Engineer: How does a small protein hold a surface that offers a few greasy side chains, several charges of both signs, and a helix end with exposed backbone? The target is a DUF4286 family protein from a Deltaproteobacteria bacterium, and the binder is a 78-residue minibinder.
Target sequence: MGDAPTTPTTERGLMLVFSNSTDPGRIAEFNRWYDEIHLREVLQVPGVVGATRYELDEDQMMPGDDGFGRRFLAIYEIEAEDLGRVRDVLRSTSGERSHSDLLELDPLPAMAIFRQLGPRMDP
Starting binder: ERRFEDATGIQKKAVILIIERIREKMGETYTLEDVKFLELRPDYIVVRVGDYVWLVDGNEVYLLVDLKGPENLNFTVD

Folding the sequences together gives this model.
């Protein structure tokens, strides 16, 4: 007789958001809004437990690699019993978060949510 | 390419309802000519109407962005 599988109490994942600014002359202002306001609002959503921002590096693996046409990346760490529920809340509350005209919407930011497959590995 | 006529029947209905929702909720009147398709796929669309960006996923409609910003949401308390 096999034990019934125990349901994990926590699922972990990442939400990746690739974005651009509409104005290359105002990147510092775009980053301030993103870092000081937007990240904090997203972090208020239950299950979003961390956030780190990155900028596309000038040196890439292939000469044509360009970050899928986006210069900035926000990585949100997500932990919840059900990642889909975190996605649902993020989706349904999106219009309630602040906006900046410096965030390019055409093309839209590209987004993806990844569920953790295995443990973090260290050297 | 990203035109209203290229949307599915359900997506077309959703766009019309979005226009009506904005009129009912915000008192702002738009027409189909005011709709900009930011993304048009068989299974979802993203449209901008005025200061609002919407996701239509099947028959579910979500407000993604309100471009008026936080200052447009201020209240006075009596």
């Amino acid at each position: 007789m096999g034990d019934a599988p125990t349901t994990p109490t926590t699922e972990r994942g990442l939400m990746l958001v690739f974005s651009n600014s509409t104005d290359p002359g105002r990147i510092a202002e775009f980053n301030r809004w993103y870092d000081e306001i937007h990240l904090r609002e997203v972090l208020q959503v239950p299950g979003v437990v961390g956030a780190t921002r990155y900028e596309l590096d000038e040196d890439q693996m292939m000469p044509g690699d360009d970050g899928f046409g986006r210069r900035f990346l926000a990585i949100y760490e997500i932990e919840a019993e059900d990642l889909g529920r975190v996605r649902d809340v993020l989706r349904s509350t999106s219009g309630e978060r602040s906006h900046s005209d410096l965030l390019e919407l055409d093309p839209l930011p590209a987004m993806a949510i990844f569920r953790q497959l295995g443990p973090r590995m260290d050297p | 390419e990203r035109r209203f006529e290229d949307a599915t029947g359900i997506q077309k209905k959703a766009v019309i309802l979005i226009i009506e929702r904005i009129r009912e909720k915000m008192g702002e009147t738009y027409t189909l000519e005011d709709v900009k398709f930011l993304e048009l796929r068989p299974d979802y669309i993203v449209v901008r109407v005025g200061d609002y960006v919407w996701l239509v996923d099947g028959n579910e409609v979500y407000l993604l962005v309100d471009l008026k910003g936080p200052e447009n949401l201020n209240f006075t308390v009596d």
Which residues meet in the starting design?

Analyst: On the target, the site runs from the helix residues R91, S92, S94, G95 and E96 into loops holding R97, S98, H99, D101, L105, D106 and L108. The binder answers mostly with strands. Its R2 and K36 form salt bridges with the target's D106, and D57 forms one with R91. L38 packs against D106 and L108, V46 against L108, L55 against R91, and V65 against H99 and L105. On strand 4, Y62 lies on R91 and S92, while the backbones of L63 and L64 hydrogen-bond to the helix end. In the loop that follows, L67 touches H99 and P70 touches S98. The structures and the rankings are both computed, so any real binding still has to be shown by experiment.

Engineer: The first step pairs two edits, E1→D at the binder's N-terminus and L67→T in the loop after strand 4. How does the pair fare?

Analyst: It scores far above the starting design and becomes the reference. Residue 1 has no steady target contact before or after. T67 still packs on the target's H99, as L67 did. Nearby, P70 moves from S98 to E96, and the backbone of E71 now hydrogen-bonds to the backbones of G95 and E96. Those new bonds may account for part of the predicted gain, but the edits came together, so neither can be credited alone.

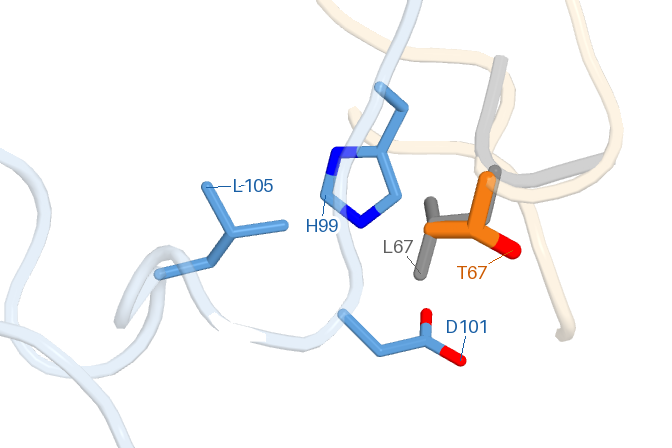
L67→T on the binder, with the old side chain in gray, the new one in orange, and the target's H99, D101 and L105 in blue. Each close-up shows one of several predicted models, with close polar atoms joined by dashes; the text counts only contacts that most of the models share.

Engineer: Next is Y62→R, on strand 4. Y62 lies against the target's R91 and S92. What does arginine do there?

Analyst: It is predicted to impair binding severely, so the reference stands. Tyrosine offers R91 an aromatic face with no charge. Arginine brings a second positive charge, and the likely reason for the drop is repulsion between the two. The model no longer places the interface with confidence, so no new contacts can be read from it.

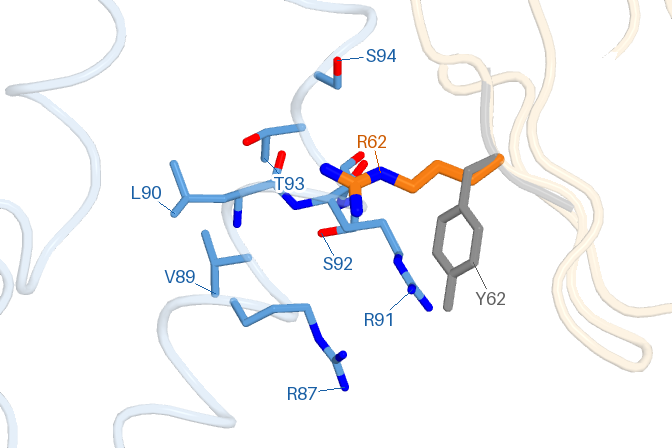
Y62→R laid onto the earlier design's pose, with the target's R87, V89, L90, R91, S92, T93 and S94.

Engineer: E71→T comes next, in the loop where the binder's backbone pairs with G95 and E96. Does the side chain matter if the backbone does the bonding?

Analyst: It seems to, since threonine ranks lower than glutamate, and the edit is not kept. Both backbone hydrogen bonds survive, and P70 even picks up contact with the target's R97. The listed contacts therefore don't explain the loss.

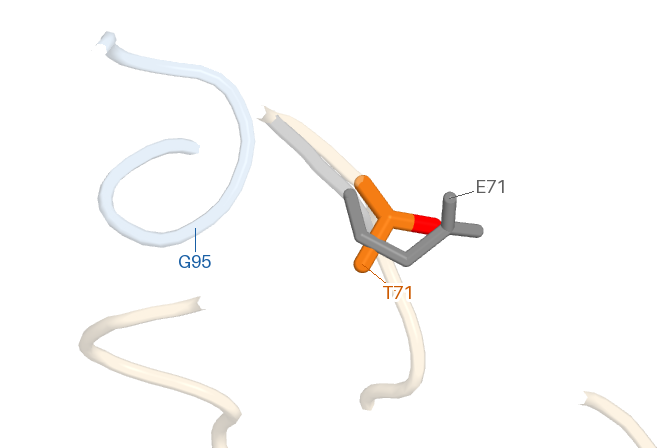
E71→T on the binder, with the target's G95.

Engineer: Now two edits together: K36→T on strand 1, where lysine pairs with the target's D106, and T67→Y in the loop, where threonine sits on H99.

Analyst: The pair scores far below the reference, which is unchanged. K36→T removes the positive charge that faces D106, while T67→Y puts a bulky aromatic ring where a small side chain had been. Either could plausibly hurt. The predicted pose is too uncertain to show new contacts, and nothing here separates the two edits.

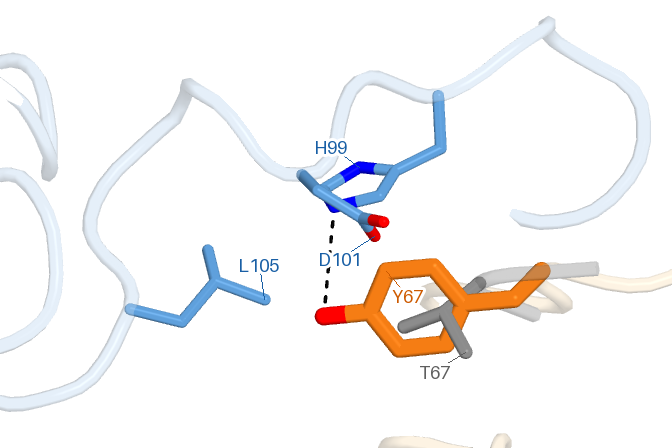
T67→Y on the binder, with the target's H99, D101 and L105.

Engineer: V65→N is on strand 4, where valine packs against the target's H99 and L105. Asparagine is similar in size but polar. Is that enough to matter?

Analyst: Yes, asparagine underperforms the reference by a wide margin in silico, and valine stays. The probable reason is polarity: L105 is greasy, and an amide is a poor partner for it. The model also loses confidence in how the two proteins meet.

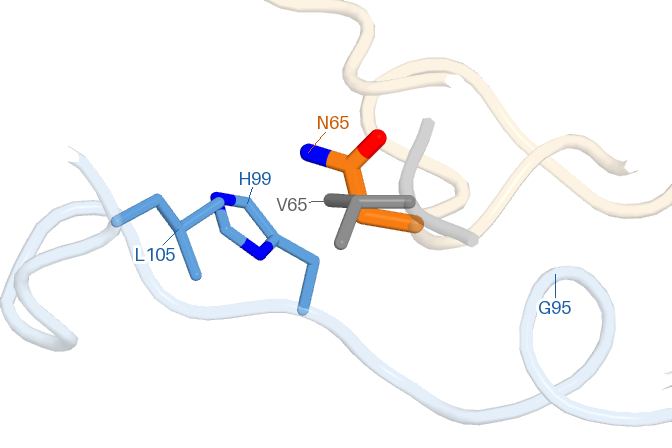
V65→N on the binder, with the target's G95, H99 and L105.

Engineer: Back to position 71, this time with E71→S. Like threonine, serine carries a hydroxyl, but it is smaller.

Analyst: This one ranks higher than the reference, a plain gain, and is carried forward. The backbone bonds to G95 and E96 are the same as before, so the contacts don't account for it. Serine's compactness may help relative to threonine, but size can't be the whole story, because the larger glutamate also ranked above threonine.

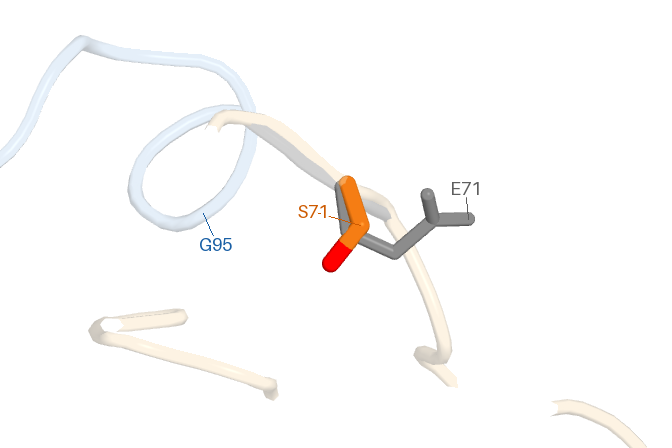
E71→S on the binder, with the target's G95.

Engineer: V46→A trims a strand 2 side chain that packs on the target's L108. Does the design miss it?

Analyst: The edit is predicted to improve binding, again plainly, so A46 joins the reference. Alanine is smaller and makes only slight contact with L108, so the gain comes despite a weaker contact. The larger valine evidently isn't needed here in the model, though the contacts don't say why alanine does better. L38 still covers L108 from strand 1.

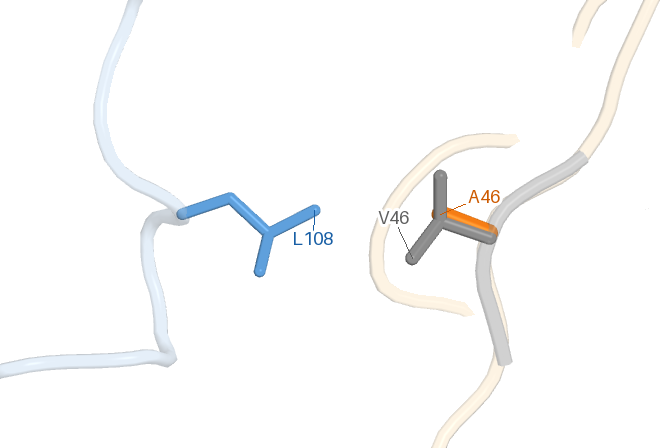
V46→A on the binder, with the target's L108.

Engineer: With serine now at 71, the next step tries S71→P. What happens to the backbone pairing?

Analyst: The design falls far below the reference, and serine stays. Residue 71 loses its steady contact with the target, including both backbone bonds. Proline has a constrained backbone with no N–H, which probably explains that loss. The neighbors suffer too: P70 no longer packs on E96, and N72 loses its side-chain hydrogen bonds to E96 and to the backbone of S92. L64 gains a backbone bond to G95, which evidently doesn't compensate.

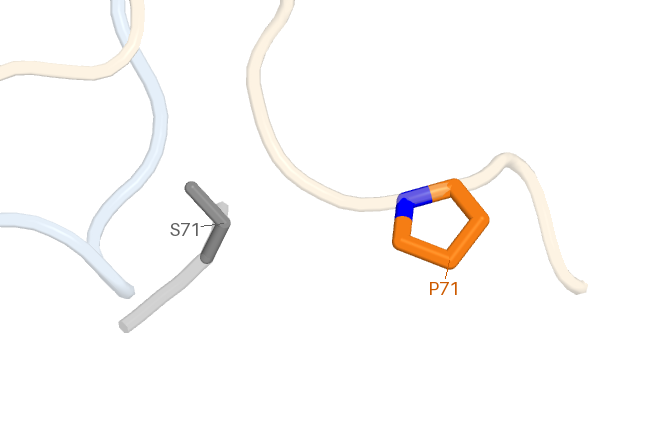
S71→P, with the old binder laid onto the new pose and no target residue close enough to be drawn.

Engineer: L63→W is on strand 4, where leucine packs on the target's G95 and its backbone bonds to the same residue. Would a larger greasy side chain cover more?

Analyst: Not in this model, where tryptophan ranks far lower and the reference holds. Its bulk is the likely problem, since leucine already sits close against G95. The interface is no longer predicted with confidence, so the exact clash, if there is one, can't be named.

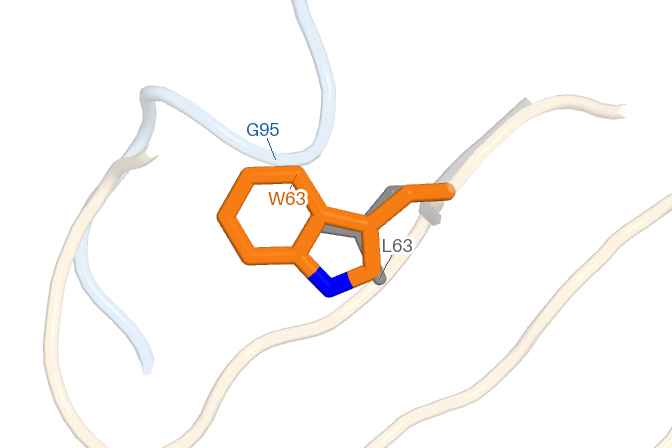
L63→W on the binder, with the target's G95.

Engineer: S71→F asks whether an aromatic ring can find a partner beside the helix end.

Analyst: It doesn't appear to. Phenylalanine is predicted to impair binding strongly, and the edit is dropped. Both backbone bonds disappear, leaving residue 71 with only a faint touch on E96. N72 loses its bond to the backbone of S92 and its packing on E96. A large, greasy ring probably fits poorly beside a charged glutamate and displaces this stretch of loop.

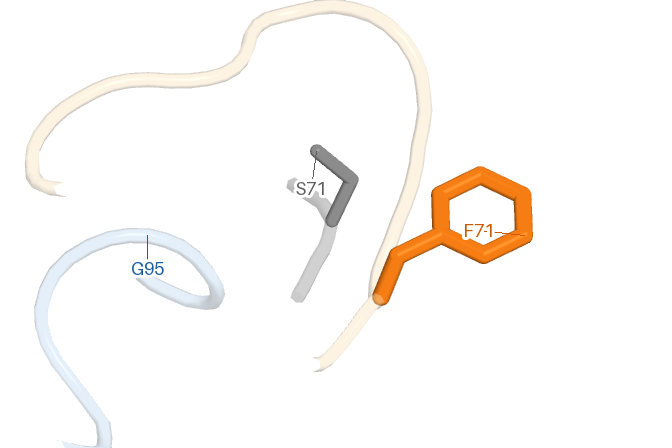
S71→F on the binder, with the target's G95.

Engineer: S71→K offers a positive charge near the target's E96. Shouldn't opposite charges help?

Analyst: One might expect so, yet lysine scores far below serine, and the reference is unchanged. The backbone bonds to G95 and E96 persist, but no salt bridge to E96 appears. Without that pairing, the charge brings no visible benefit. The contacts don't show why the cost is so large.

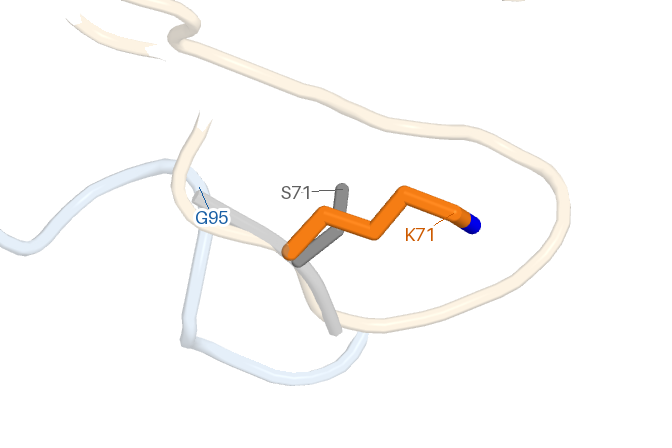
S71→K on the binder, with the target's G95.

Engineer: S71→T revisits threonine, now compared directly with serine in the improved design.

Analyst: Threonine underperforms serine in silico, by a plain margin rather than a large one, so serine remains. As in the earlier comparison with glutamate, the backbone bonds are retained and P70 gains contact with R97. Here L63 also loses its packing on G95, which may contribute. The two residues differ by a single methyl group, so this position appears sensitive to small changes.

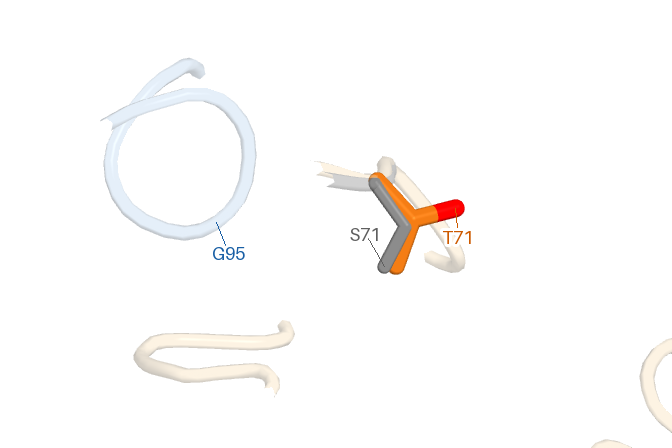
S71→T on the binder, with the target's G95.

Engineer: R41→N lies at the end of strand 1 and removes a positive charge. Does it reach the target at all?

Analyst: The edit ranks level with the reference and isn't adopted. Neither arginine nor asparagine makes a steady contact with the target, which fits the flat result.

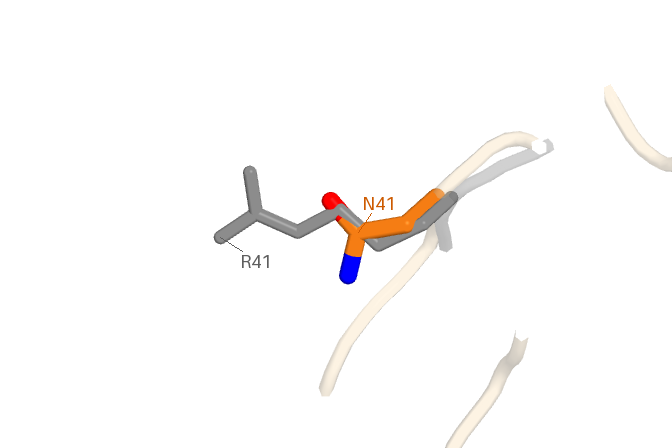
R41→N on the binder, with no target residue close enough to be drawn.

Engineer: P70→D changes the loop residue that packs on the target's E96. What does an acid do there?

Analyst: It is predicted to impair binding greatly, and proline stays. Aspartate still sits against E96, so the contact survives while its character changes. Two negative charges now face each other, and their repulsion is the likely cause.

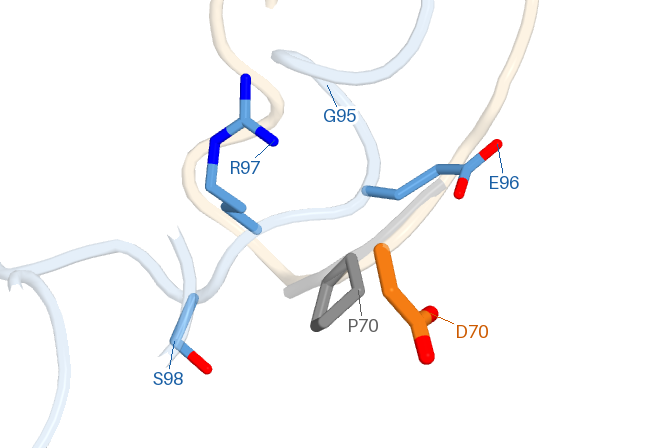
P70→D on the binder, with the target's G95, E96, R97 and S98.

Engineer: D66→N removes a negative charge from the end of strand 4, close to H99 on the target.

Analyst: It scores about the same as the reference, which is kept. Both side chains only graze H99, so there is little for the edit to change directly. N72 does lose its hydrogen bond to the backbone of S92, yet the ranking hardly moves, so losing that bond need not be costly by itself.

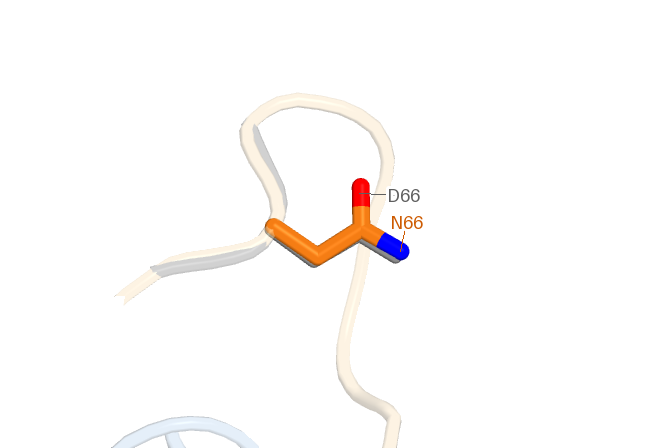
D66→N on the binder, with no target residue close enough to be drawn.

Engineer: The next step combines V65→D on strand 4 with P70→H in the loop. Could aspartate make up for the lost valine by bonding to H99?

Analyst: The pair ranks far below the reference, so neither edit is kept. D65 does hydrogen-bond to the target's H99 and still packs on L105, but a charged group is a poor match for that greasy leucine. H70 makes only weak contact with G95 and E96, and N72 again loses its bond to S92. Because the edits came together, the blame can't be divided, though asparagine at 65 also did badly when tried alone.

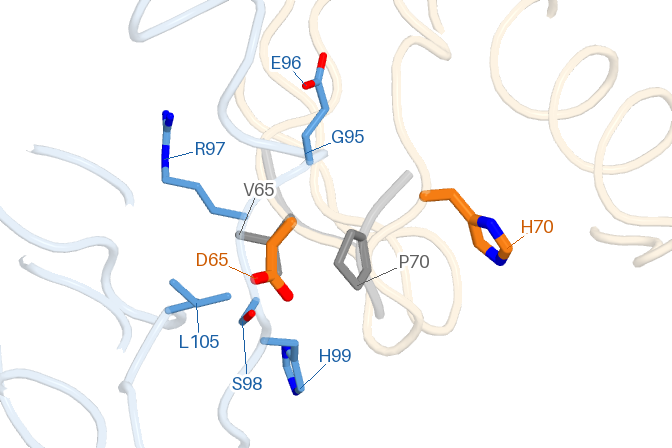
V65→D and P70→H on the binder, with the target's G95, E96, R97, S98, H99 and L105.

Engineer: S71→H puts a polar ring in the loop, less greasy than phenylalanine.

Analyst: Histidine still scores far below serine, and the reference stands. The backbone bond to G95 remains, but the one to E96 is gone, as is N72's bond to the backbone of S92. The ring's size is a plausible reason for the disturbance, since phenylalanine also cost backbone bonds here.

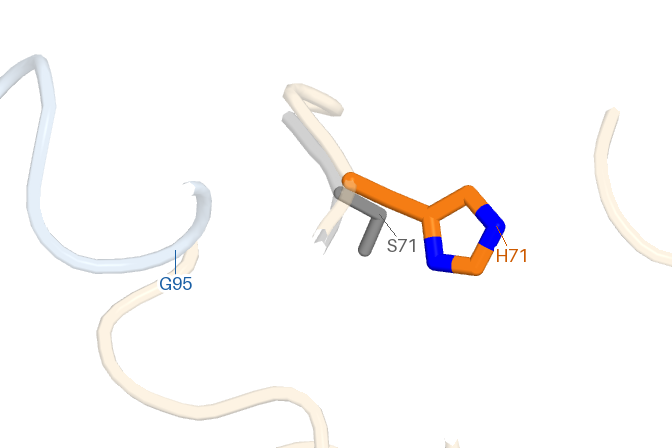
S71→H on the binder, with the target's G95.

Engineer: Y62→D returns to the position facing R91, now with a negative charge in place of the aromatic ring.

Analyst: The two are nearly tied in the rankings, so tyrosine is retained. Aspartate replaces the packing on R91 and S92 with a salt bridge to R91. Its charge suits arginine, which probably offsets the lost packing. That also fits the poor showing of arginine at this position.

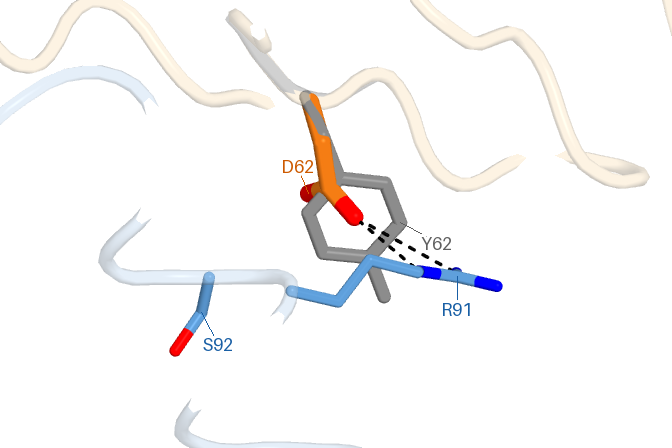
Y62→D on the binder, with the target's R91 and S92.

Engineer: D43→T swaps an acid for a small polar residue in the loop between strands 1 and 2.

Analyst: No real difference is predicted, and the reference keeps D43. Neither residue has a steady contact with the target, so a neutral result is unsurprising.

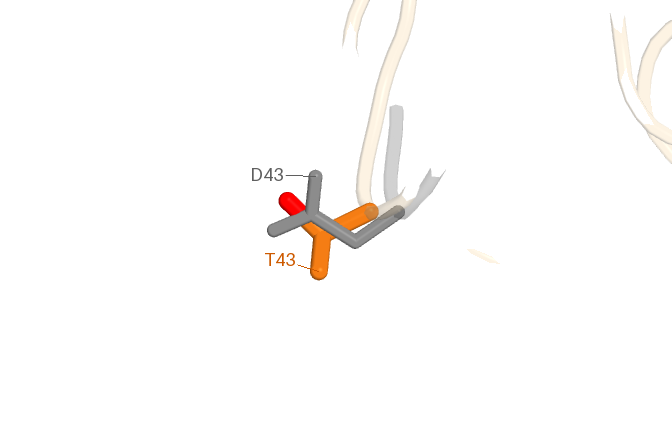
D43→T on the binder, with no target residue close enough to be drawn.

Engineer: Which design is the best overall, and how does it differ from the start?

Analyst: It is the reference as it stood after V46→A, with four changes from the start: E1→D, V46→A, L67→T and E71→S. It ranks far above the starting design, and its interface is predicted with confidence.
Best design: DRRFEDATGIQKKAVILIIERIREKMGETYTLEDVKFLELRPDYIAVRVGDYVWLVDGNEVYLLVDTKGPSNLNFTVD

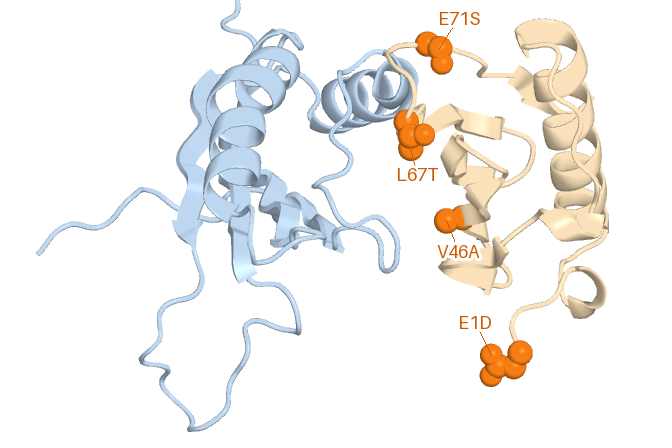
The whole final complex, with the target in pale blue, the binder in pale orange, and the side chains that differ from the start as orange spheres.

Engineer: What does this target want from a binder?

Analyst: The predictions favor a strand 4 and following loop that fit closely along the helix end. Position 65 needs a greasy side chain of modest size against H99 and L105; asparagine fails there, and aspartate fails in a paired edit. Position 63 favors leucine over bulky tryptophan beside G95. Position 62 should suit R91, so an aromatic or an acid serves, while a positive charge does not.

In the loop, position 71 does best with serine. Its backbone bonds to G95 and E96 look useful but aren't sufficient, since threonine and lysine keep them and still rank lower. Proline, phenylalanine and histidine lose one or both. Position 70 favors proline, and an acid facing E96 is best avoided. Threonine at 67 belongs to a successful pair and tyrosine to a failed one, so a small residue is only a tentative preference.

Elsewhere, K36 pairs with D106 and D57 with R91, matches of charge worth keeping, although K36 was tested only alongside another edit and D57 not at all. L38 and L55 also stay in contact, untested. At 46, alanine is enough. Positions 41 and 43, away from the target, tolerate the changes tried, as does 66 at the edge of the interface.